The target is a DUF1508 domain-containing protein from Kordia sp. SMS9.

Target sequence: MDEFRFRLLDTSGTVILSSSKHYVSEALAFAALQNAVHHYLHTTNGIDIKESSNGKWYFNVVDGQHNIVARRIEYFETQVLCQAEIDRVRTILETN

Starting nanobody, numbered sequentially along the chain: DVQLVESGGGSVQAGGSLRLSCAASGRTSSIYSIAWFRQAPGKEREFVVAIRWSDGRASYADSVKGRFTISVDNAKDTVYLQMNSLKPEDTAVYYCAAEVESPGGGIFRDYWGLGTQVTVSS

Predicted starting complex, target first:
Amino acid sequence: MDEFRFRLLDTSGTVILSSSKHYVSEALAFAALQNAVHHYLHTTNGIDIKESSNGKWYFNVVDGQHNIVARRIEYFETQVLCQAEIDRVRTILETN
Amino acid sequence: DVQLVESGGGSVQAGGSLRLSCAASGRTSSIYSIAWFRQAPGKEREFVVAIRWSDGRASYADSVKGRFTISVDNAKDTVYLQMNSLKPEDTAVYYCAAEVESPGGGIFRDYWGLGTQVTVSS
């Protein structure tokens, strides 16, 4: 079965965010991408910074009902490094 | 659309080698990456290796590092998986998958081959 998802890439072509789910159509994946970019990534409530059981840090992008819509796959050694990546992602989106 | 055809599977003794091919056709210029997955009977499909189409950067599962090597032949739009030092645990159907970016960007679709059987006897 074919599956669609959204991803955000940096200028080097590296994946910086991926949708948490797959979608049955390109149109649905595109709508989810637009919501994530325009509504969730720019708000404090749209970012959920978390610590894993191993003491590493990561973040999820969440909607207004706290459902995970996208995730940064990479883990960071400290909360400060994780926040720096959030800031970098937001800058990439604002300059593009 | 993208079509993927795997080949090169077969039976070998433990310690042996096989080379799998994944030939891509169609909108191959829109391929972001090619990956190999494998599935043994009664197990879930597992990631083996991926290669980024544009620059050949590869990422391997820990279980195959040092034994498997992925490469791309851009002239033939074909990806190869060289499997050395094969173990009975490598027995599985191997699937080639392509992640293809939509023309407008940001949306990706997965395409899968039908798979090729690899059997490693002890």
């Amino acid at each position: 079965m074919d599956e669609f998802r959204f991803r955000l890439l940096d200028t080097s072509g590296t994946v910086i965010l991926s949708s948490s789910k797959h979608y049955v159509s390109e149109a649905l994946a595109f709508a989810a991408l637009q919501n994530a970019v325009h509504h969730y990534l720019h708000t404090t409530n749209g970012i959920d910074i978390k610590e894993s059981s191993n003491g590493k840090w990561y973040f999820n992008v969440v909607d207004g009902q706290h459902n995970i819509v996208a995730r940064r796959i990479e883990y960071f050694e400290t909360q400060v490094l994780c926040q720096a990546e959030i800031d970098r992602v937001r800058t990439i989106l604002e300059t593009n | 659309d993208v079509q993927l055809v795997e080949s090169g599977g077969g039976s070998v003794q433990a310690g042996g080698s096989l080379r799998l091919s994944c030939a891509a056709s169609g909108r191959t210029s829109s391929i972001y990456s090619i990956a190999w997955f494998r599935q043994a009977p009664g197990k879930e499909r597992e990631f083996v290796v991926a290669i980024r189409w544009s620059d050949g950067r590869a990422s391997y599962a820990d279980s195959v590092k040092g034994r498997f090597t992925i490469s791309v032949d851009n002239a033939k739009d074909t990806v190869y998986l060289q499997m050395n030092s094969l173990k009975p645990e490598d027995t599985a159907v191997y699937y080639c998958a392509a992640e293809v970016e939509s023309p407008g960007g940001g949306i990706f679709r997965d395409y899968w081959g039908l798979g090729t059987q690899v059997t490693v006897s002890s």

All structures and effects described here are computed predictions, and none has been checked by experiment.

## Step 1: Ser102Leu

What does Ser102Leu, in the binder's CDR3 loop, do to the starting design?

Result: The modelled interaction gets stronger. Serine hydrogen-bonds to Glu26 on a target helix, whereas leucine packs against both Glu26 and the strand residue Phe4. A medium-sized nonpolar side chain seems to suit this spot, even though binder Tyr32 and Arg52 lose their hydrogen bonds to the target's Gly13 backbone. This design becomes the baseline.

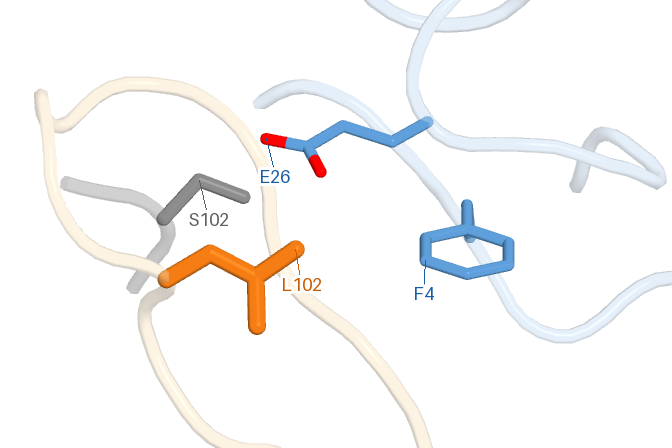
Ser102Leu beside target Phe4 and Glu26, with the old side chain gray, the new one orange and target residues blue. Dashes in these pictures mark polar contacts in a single prediction; a bond that most other predictions lack is treated as absent in the text.

## Step 2: Tyr32Glu and Ile107Met

What happens with Tyr32Glu in CDR1 and Ile107Met in CDR3?

Result: The modelled interaction becomes much weaker, so the baseline stays. Tyr32 rests on target Arg7 and Val15, and Ile107 nestles among Phe6, Glu26, Ala29 and Phe30. The variant cannot be placed reliably. Losing either the ring or isoleucine's branched shape could be responsible.

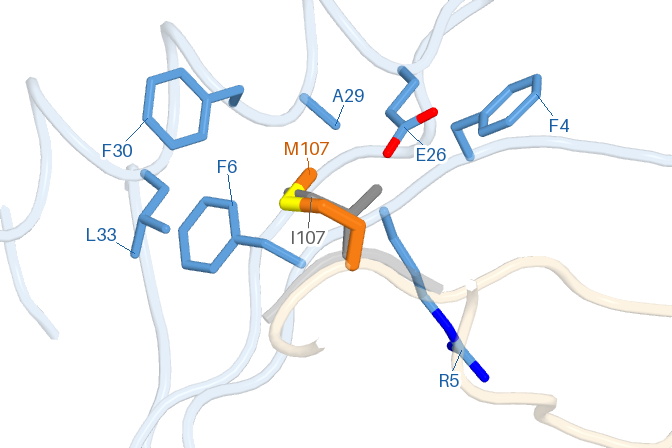
Ile107Met with target Phe6, Glu26, Ala29, Phe30 and their neighbors.

## Step 3: Leu102Ala

Can Leu102Ala do the same job with a smaller side chain?

Result: The modelled interaction weakens. Leucine reaches target Phe4 and Glu26, but alanine only grazes Glu26, which suggests that the position needs reach as well as nonpolar character. Leucine stays.

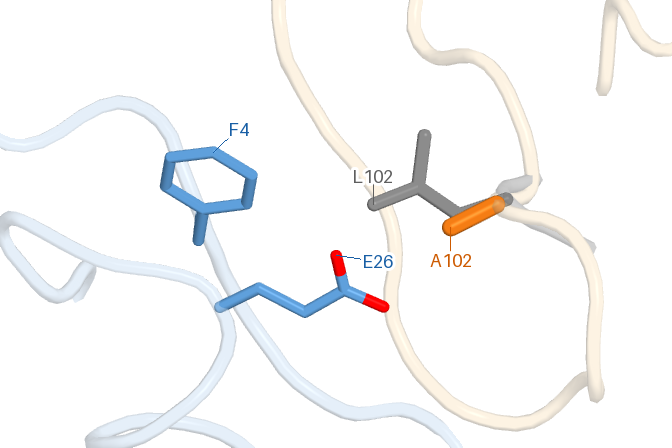
Leu102Ala near target Phe4 and Glu26.

## Step 4: Asp110Asn

Does removing a CDR3 charge through Asp110Asn matter?

Result: The modelled interaction is essentially unchanged. Both residues form a backbone hydrogen bond with target Glu3. Asparagine also packs against Glu3, and the binder's framework residue Trp112 gains a hydrogen bond to it, but these bring no clear benefit. The baseline keeps aspartate.

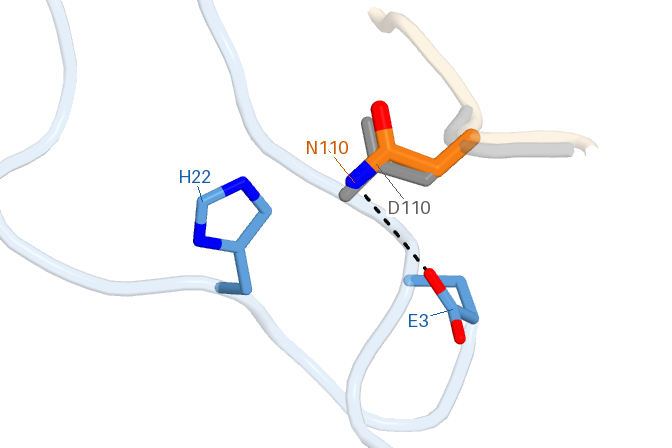
Asp110Asn near target Glu3 and His22.

## Step 5: Phe108Gly and Asp110Gly

What if Phe108Gly and Asp110Gly strip two side chains from CDR3?

Result: The modelled interaction is far weaker, and the pair is dropped. In the baseline, these positions pair through their backbones with Arg5 and Glu3 of the target strand, and Phe108 covers Arg7 and Leu9. No dependable pose emerges with the glycines, which remove the ring and probably make this stretch too flexible.

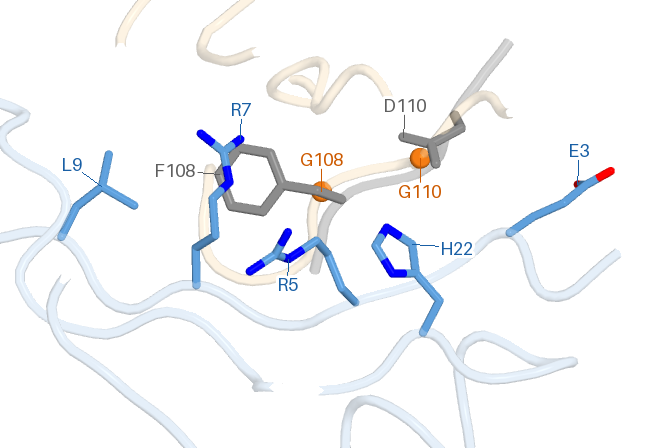
Phe108Gly and Asp110Gly along target Glu3, Arg5, Arg7 and Leu9.

## Step 6: Tyr32Asp and Phe108Tyr

How does Tyr32Asp fare alongside Phe108Tyr?

Result: The modelled interaction weakens sharply. Asp32 makes no lasting contact where tyrosine lay against target Arg7 and Val15. Tyr108 retains the backbone bond to Arg5 and the packing on Arg7 but loses Leu9, while binder Glu99 gains a salt bridge to Arg5. The missing ring at 32 is a plausible cause, though it is not isolated. Neither replacement is kept.

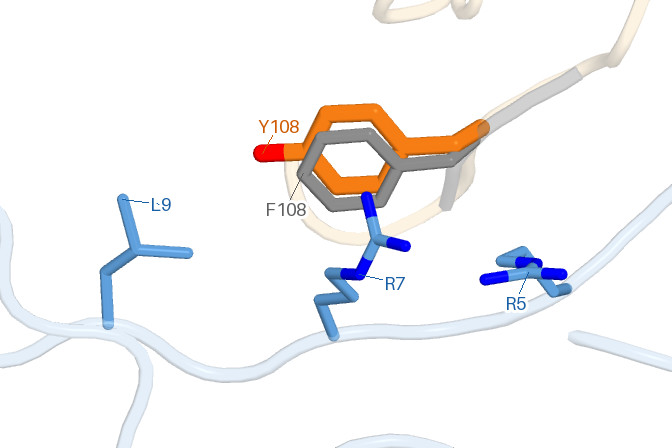
Phe108Tyr with target Arg5, Arg7 and Leu9.

## Step 7: Arg109Ile and Asp110Arg

What follows when Arg109Ile and Asp110Arg shift a positive charge along CDR3?

Result: A much weaker modelled interaction leaves the baseline in place. Arg109 forms a salt bridge with target Glu3 and packs on Phe4, next to the backbone bond from Asp110 to Glu3. The variant's pose is uncertain. Neighbors in a strand point opposite ways, so an arginine at 110 may be unable to substitute for one at 109.

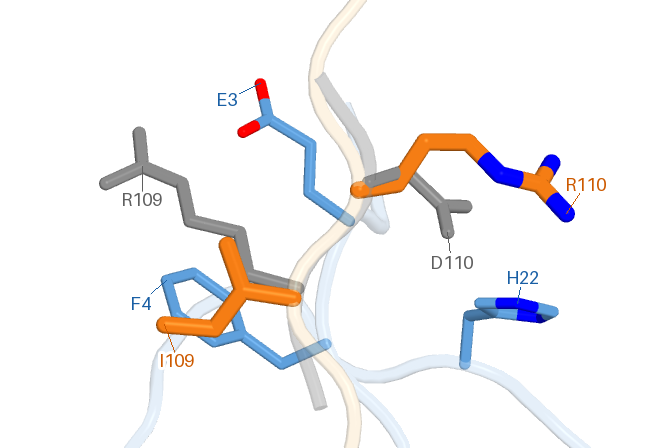
Arg109Ile and Asp110Arg, laid onto the earlier design's pose, near target Glu3, Phe4 and His22.

## Step 8: Glu99Asp

Is Glu99Asp, which shortens an acidic CDR3 side chain, an even trade?

Result: The modelled interaction gets weaker. Either acid forms a salt bridge with target Arg7, and binder Tyr32 even gains a hydrogen bond to the Val15 backbone. The contacts do not explain the loss, although glutamate's length may allow better geometry. Glu99 remains.

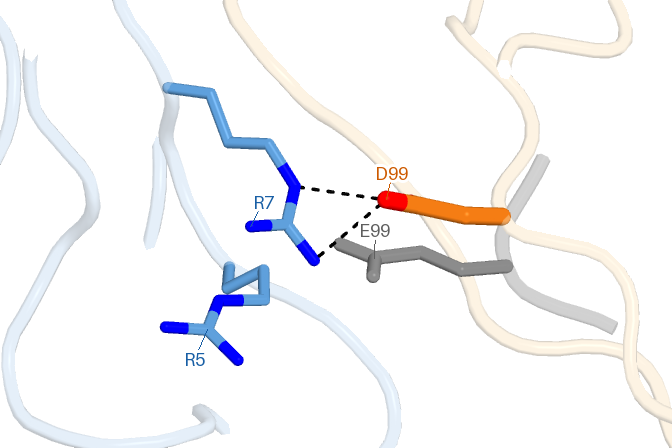
Glu99Asp near target Arg5 and Arg7.

## Step 9: Glu101Ile and Leu102Met

What do the adjacent CDR3 replacements Glu101Ile and Leu102Met achieve?

Result: The modelled interaction stays about level. Neither residue at 101 touches the target consistently. Met102 keeps leucine's contact with Glu26 but leaves Phe4, which binder Ile107 now reaches. Binder Tyr32 and Arg52 add hydrogen bonds to the Gly13 backbone and Thr14, respectively. Gains and losses may cancel, and the baseline is retained.

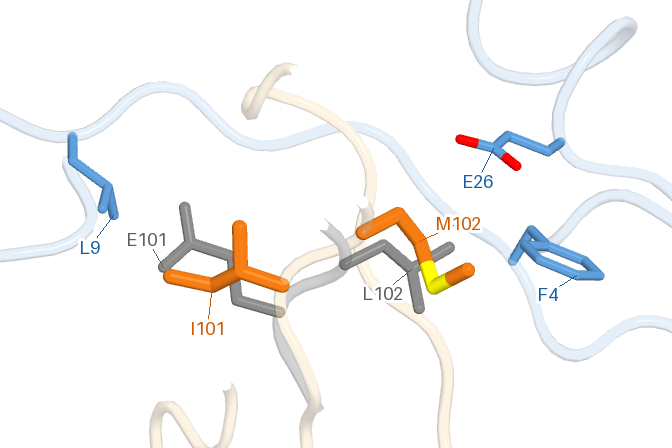
Glu101Ile and Leu102Met with target Phe4, Leu9 and Glu26.

## Step 10: Gly106Arg and Phe108Tyr

How does CDR3 respond to Gly106Arg together with Phe108Tyr?

Result: The modelled interaction strengthens, and both replacements enter the baseline. Arg106 preserves glycine's backbone bond to target Arg7 and adds packing on Leu8 and Leu33, presumably through its long hydrocarbon stem. Tyr108 holds on to Arg5 and Arg7 but gives up Leu9. The new packing is an attractive explanation, but neither replacement is tried alone.

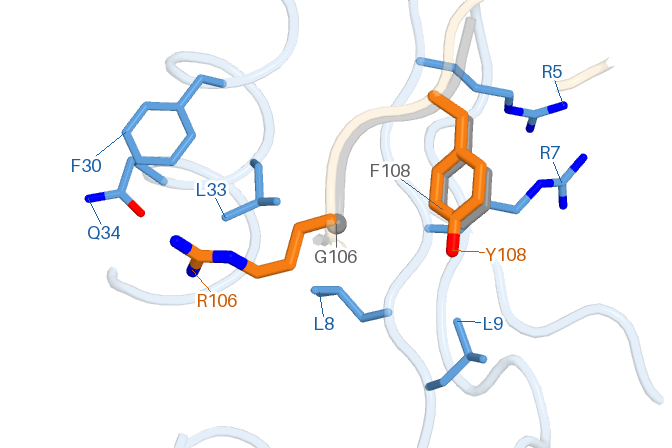
Gly106Arg and Phe108Tyr among target Arg5, Arg7, Leu8, Leu9 and Leu33.

## Step 11: Tyr32Trp and Ile107Asn

What comes of a larger ring through Tyr32Trp, with a polar side chain through Ile107Asn?

Result: The modelled interaction is greatly weakened, and both are discarded. Tyr32 lies on target Arg7 and Val15, while Ile107 sits among Phe4, Phe6, Glu26, Ala29 and Phe30. The variant has no trustworthy pose. An amide probably suits that largely nonpolar pocket poorly, though tryptophan's bulk could also contribute.

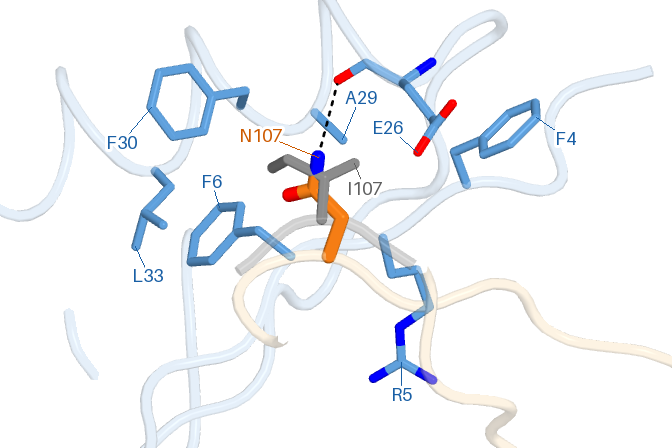
Ile107Asn with target Phe4, Phe6, Glu26, Ala29 and Phe30.

## Step 12: Tyr32Phe and Asp110Asn

What is the effect of pairing Tyr32Phe with Asp110Asn?

Result: The modelled interaction grows stronger, making this the baseline. Phe32 packs on target Arg7 and Val15 as tyrosine does. Asn110 keeps aspartate's bonds to the Glu3 backbone and His22, and adds packing on Glu3. Elsewhere in the binder, Trp112 gains a hydrogen bond to Glu3 and Arg52 to the Gly13 backbone, while Arg109 loses its Glu3 salt bridge. Asp110Asn alone was neutral, which points toward Phe32, but that comparison used an earlier baseline.

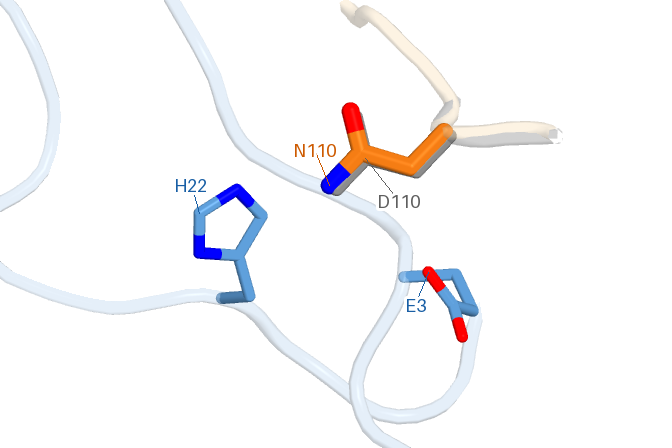
Asp110Asn beside target Glu3 and His22.

## Step 13: Leu102Phe and Tyr108Phe

How do two phenylalanines, from Leu102Phe and Tyr108Phe, compare?

Result: The modelled interaction is much weaker. Phe102 touches target Phe4 and Glu26 just as leucine does, and Phe108 adds Leu9 to the contacts with Arg5 and Arg7. Binder Phe32 shifts from Arg7 to Leu9, and Arg109 packs on Glu3. These contacts offer no clear cause, but earlier baselines accommodate Phe108, so the ring at 102 is suspect. The baseline stands.

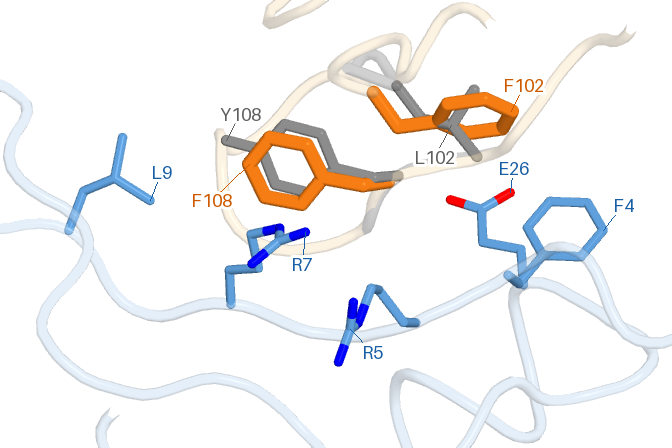
Leu102Phe and Tyr108Phe with target Phe4, Arg5, Arg7, Leu9 and Glu26.

## Step 14: Tyr108Asn

What does Tyr108Asn, a ring exchanged for a small amide, bring?

Result: The modelled interaction loses much of its strength. The backbone bond to target Arg5 survives, but the packing on Arg7 disappears, as does binder Arg52's bond to Gly13. Backbone pairing alone appears insufficient here, and tyrosine stays.

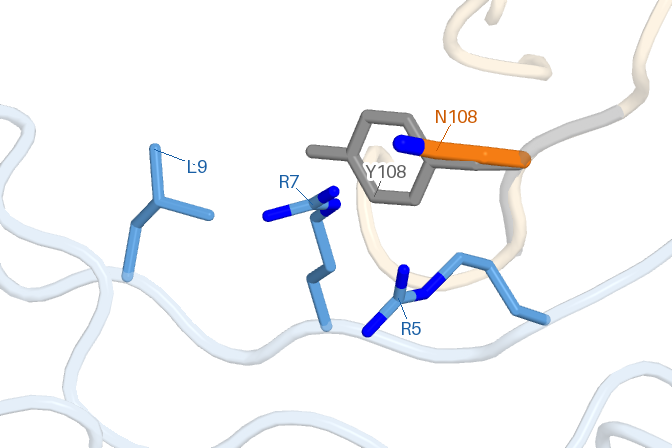
Tyr108Asn near target Arg5, Arg7 and Leu9.

## Step 15: Tyr108Arg

How about a long, positively charged side chain, with Tyr108Arg?

Result: The modelled interaction is far weaker, so the baseline is unchanged. Tyrosine lies against target Arg7, but the arginine variant cannot be positioned with confidence. A positive charge near Arg5 and Arg7 is likely to be repelled.

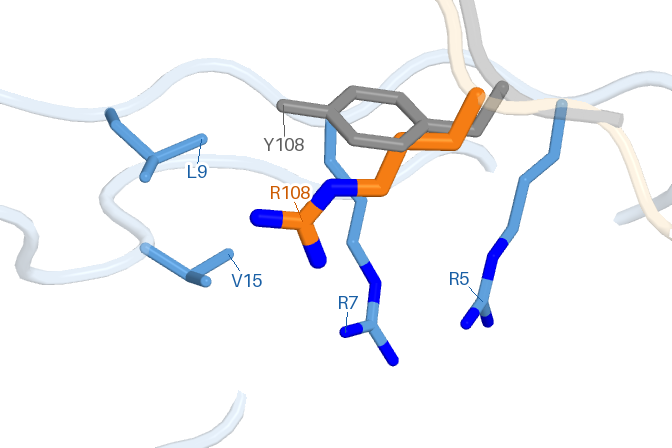
Tyr108Arg with target Arg5, Arg7, Leu9 and Val15.

## Step 16: Tyr108Lys

Does the slimmer amine of Tyr108Lys behave differently?

Result: Again the modelled interaction weakens greatly, and no reliable pose is found. Like arginine, lysine removes the ring that packs on target Arg7 and brings a like charge nearby, which may explain the shared outcome. Tyr108 is retained.

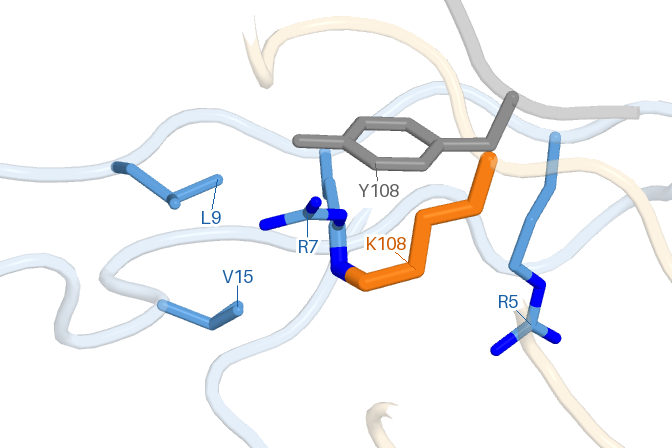
Tyr108Lys with target Arg5, Arg7, Leu9 and Val15.

## Step 17: Phe32Tyr and Leu102Tyr

What happens when Phe32Tyr and Leu102Tyr put tyrosines in CDR1 and CDR3?

Result: The modelled interaction drops steeply, and neither is adopted. Position 32 trades packing on target Arg7 and Val15 for a hydrogen bond to the Gly13 backbone. Tyr102 still contacts Phe4 and Glu26, and binder Arg109 picks up Glu3. Both variants with a ring at 102 fare poorly, hinting at an awkward fit, though each carries a second replacement.

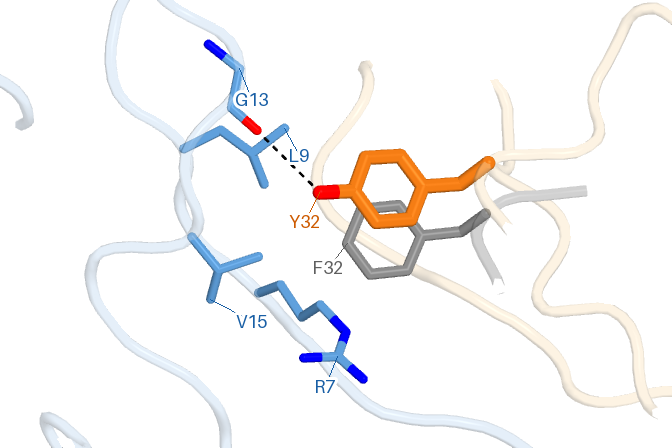
Phe32Tyr near target Arg7, Leu9, Gly13 and Val15.

## Step 18: Tyr108Leu

Can an aliphatic side chain, through Tyr108Leu, stand in for the ring?

Result: The modelled interaction is much weaker. Leucine keeps the backbone bond and packs on target Arg5 as well as Arg7, but its surroundings rearrange. Binder Glu99 switches its salt bridge from Arg7 to Arg5, Glu101 and the Gly105 backbone engage Arg7, Phe32 leaves it, and Arg52 releases Gly13. A flat ring may be what holds Arg7 in a favorable position. The baseline keeps tyrosine.

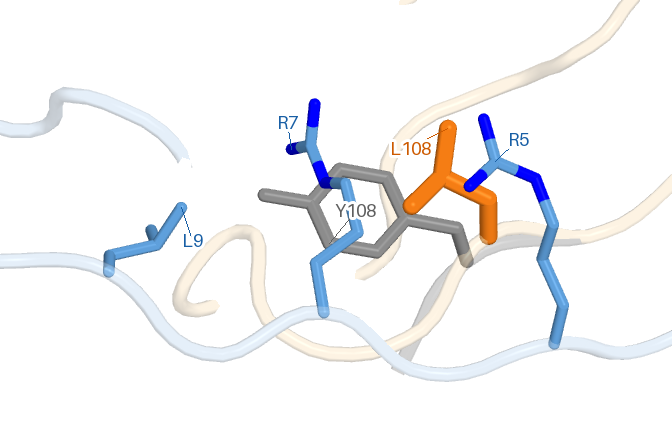
Tyr108Leu with target Arg5, Arg7 and Leu9.

## Step 19: Arg106Trp

What does the broad ring of Arg106Trp offer?

Result: The modelled interaction gets weaker, and arginine stays. Tryptophan preserves the backbone bond to target Arg7 and the packing on Leu8 and Leu33, and also reaches Phe30. Binder Ile107 gains Phe4, but Phe32 loses Arg7. The rigid ring may disturb the fit nearby, although the contacts do not settle this.

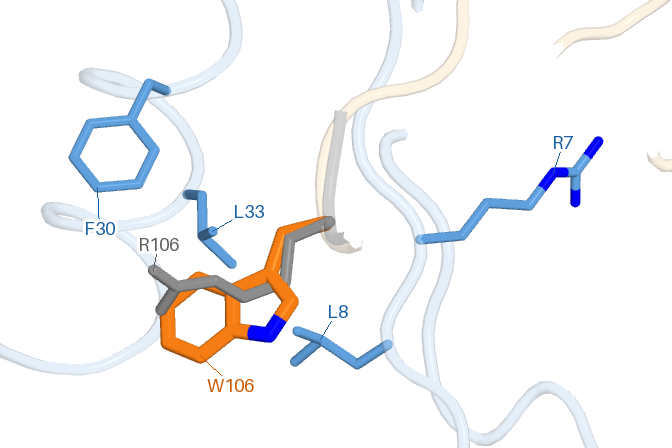
Arg106Trp near target Arg7, Leu8, Phe30 and Leu33.

## The final design

The best design comes from step 12 and carries Tyr32Phe, Ser102Leu, Gly106Arg, Phe108Tyr and Asp110Asn. Its modelled interaction is far stronger than the starting design's, and its interface is predicted with confidence.

Final sequence: DVQLVESGGGSVQAGGSLRLSCAASGRTSSIFSIAWFRQAPGKEREFVVAIRWSDGRASYADSVKGRFTISVDNAKDTVYLQMNSLKPEDTAVYYCAAEVELPGGRIYRNYWGLGTQVTVSS

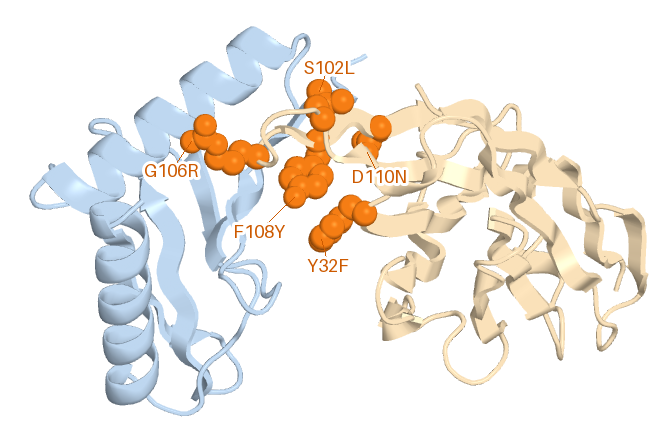
The whole final complex, with the target pale blue, the binder pale orange and side chains that differ from the start as orange spheres.

## What this target wants

The predictions favor a CDR3 that runs alongside the target's strand, with binder positions 106, 108 and 110 pairing through their backbones with Arg7, Arg5 and Glu3.

Around target Arg7, they favor an aromatic ring at binder 108, phenylalanine at 32, which also covers Val15, and glutamate over aspartate at 99. Between the target's strand and helix, they favor leucine at 102 against Phe4 and Glu26, isoleucine at 107 among Phe6, Ala29 and Phe30, and a long, flexible arginine at 106 across Leu8 and Leu33. Binder Arg109 on Phe4, Trp112 on Glu3 and Arg52 on Gly13 complete the interface, while 110 accepts asparagine or aspartate.

The clearest things to avoid are amide, basic or aliphatic side chains at 108, alanine at 102 and tryptophan at 106. Acids at 32, rings at 102, replacements of Ile107 or Arg109, and glycines at 108 and 110 also look unfavorable, though that evidence comes only from paired changes.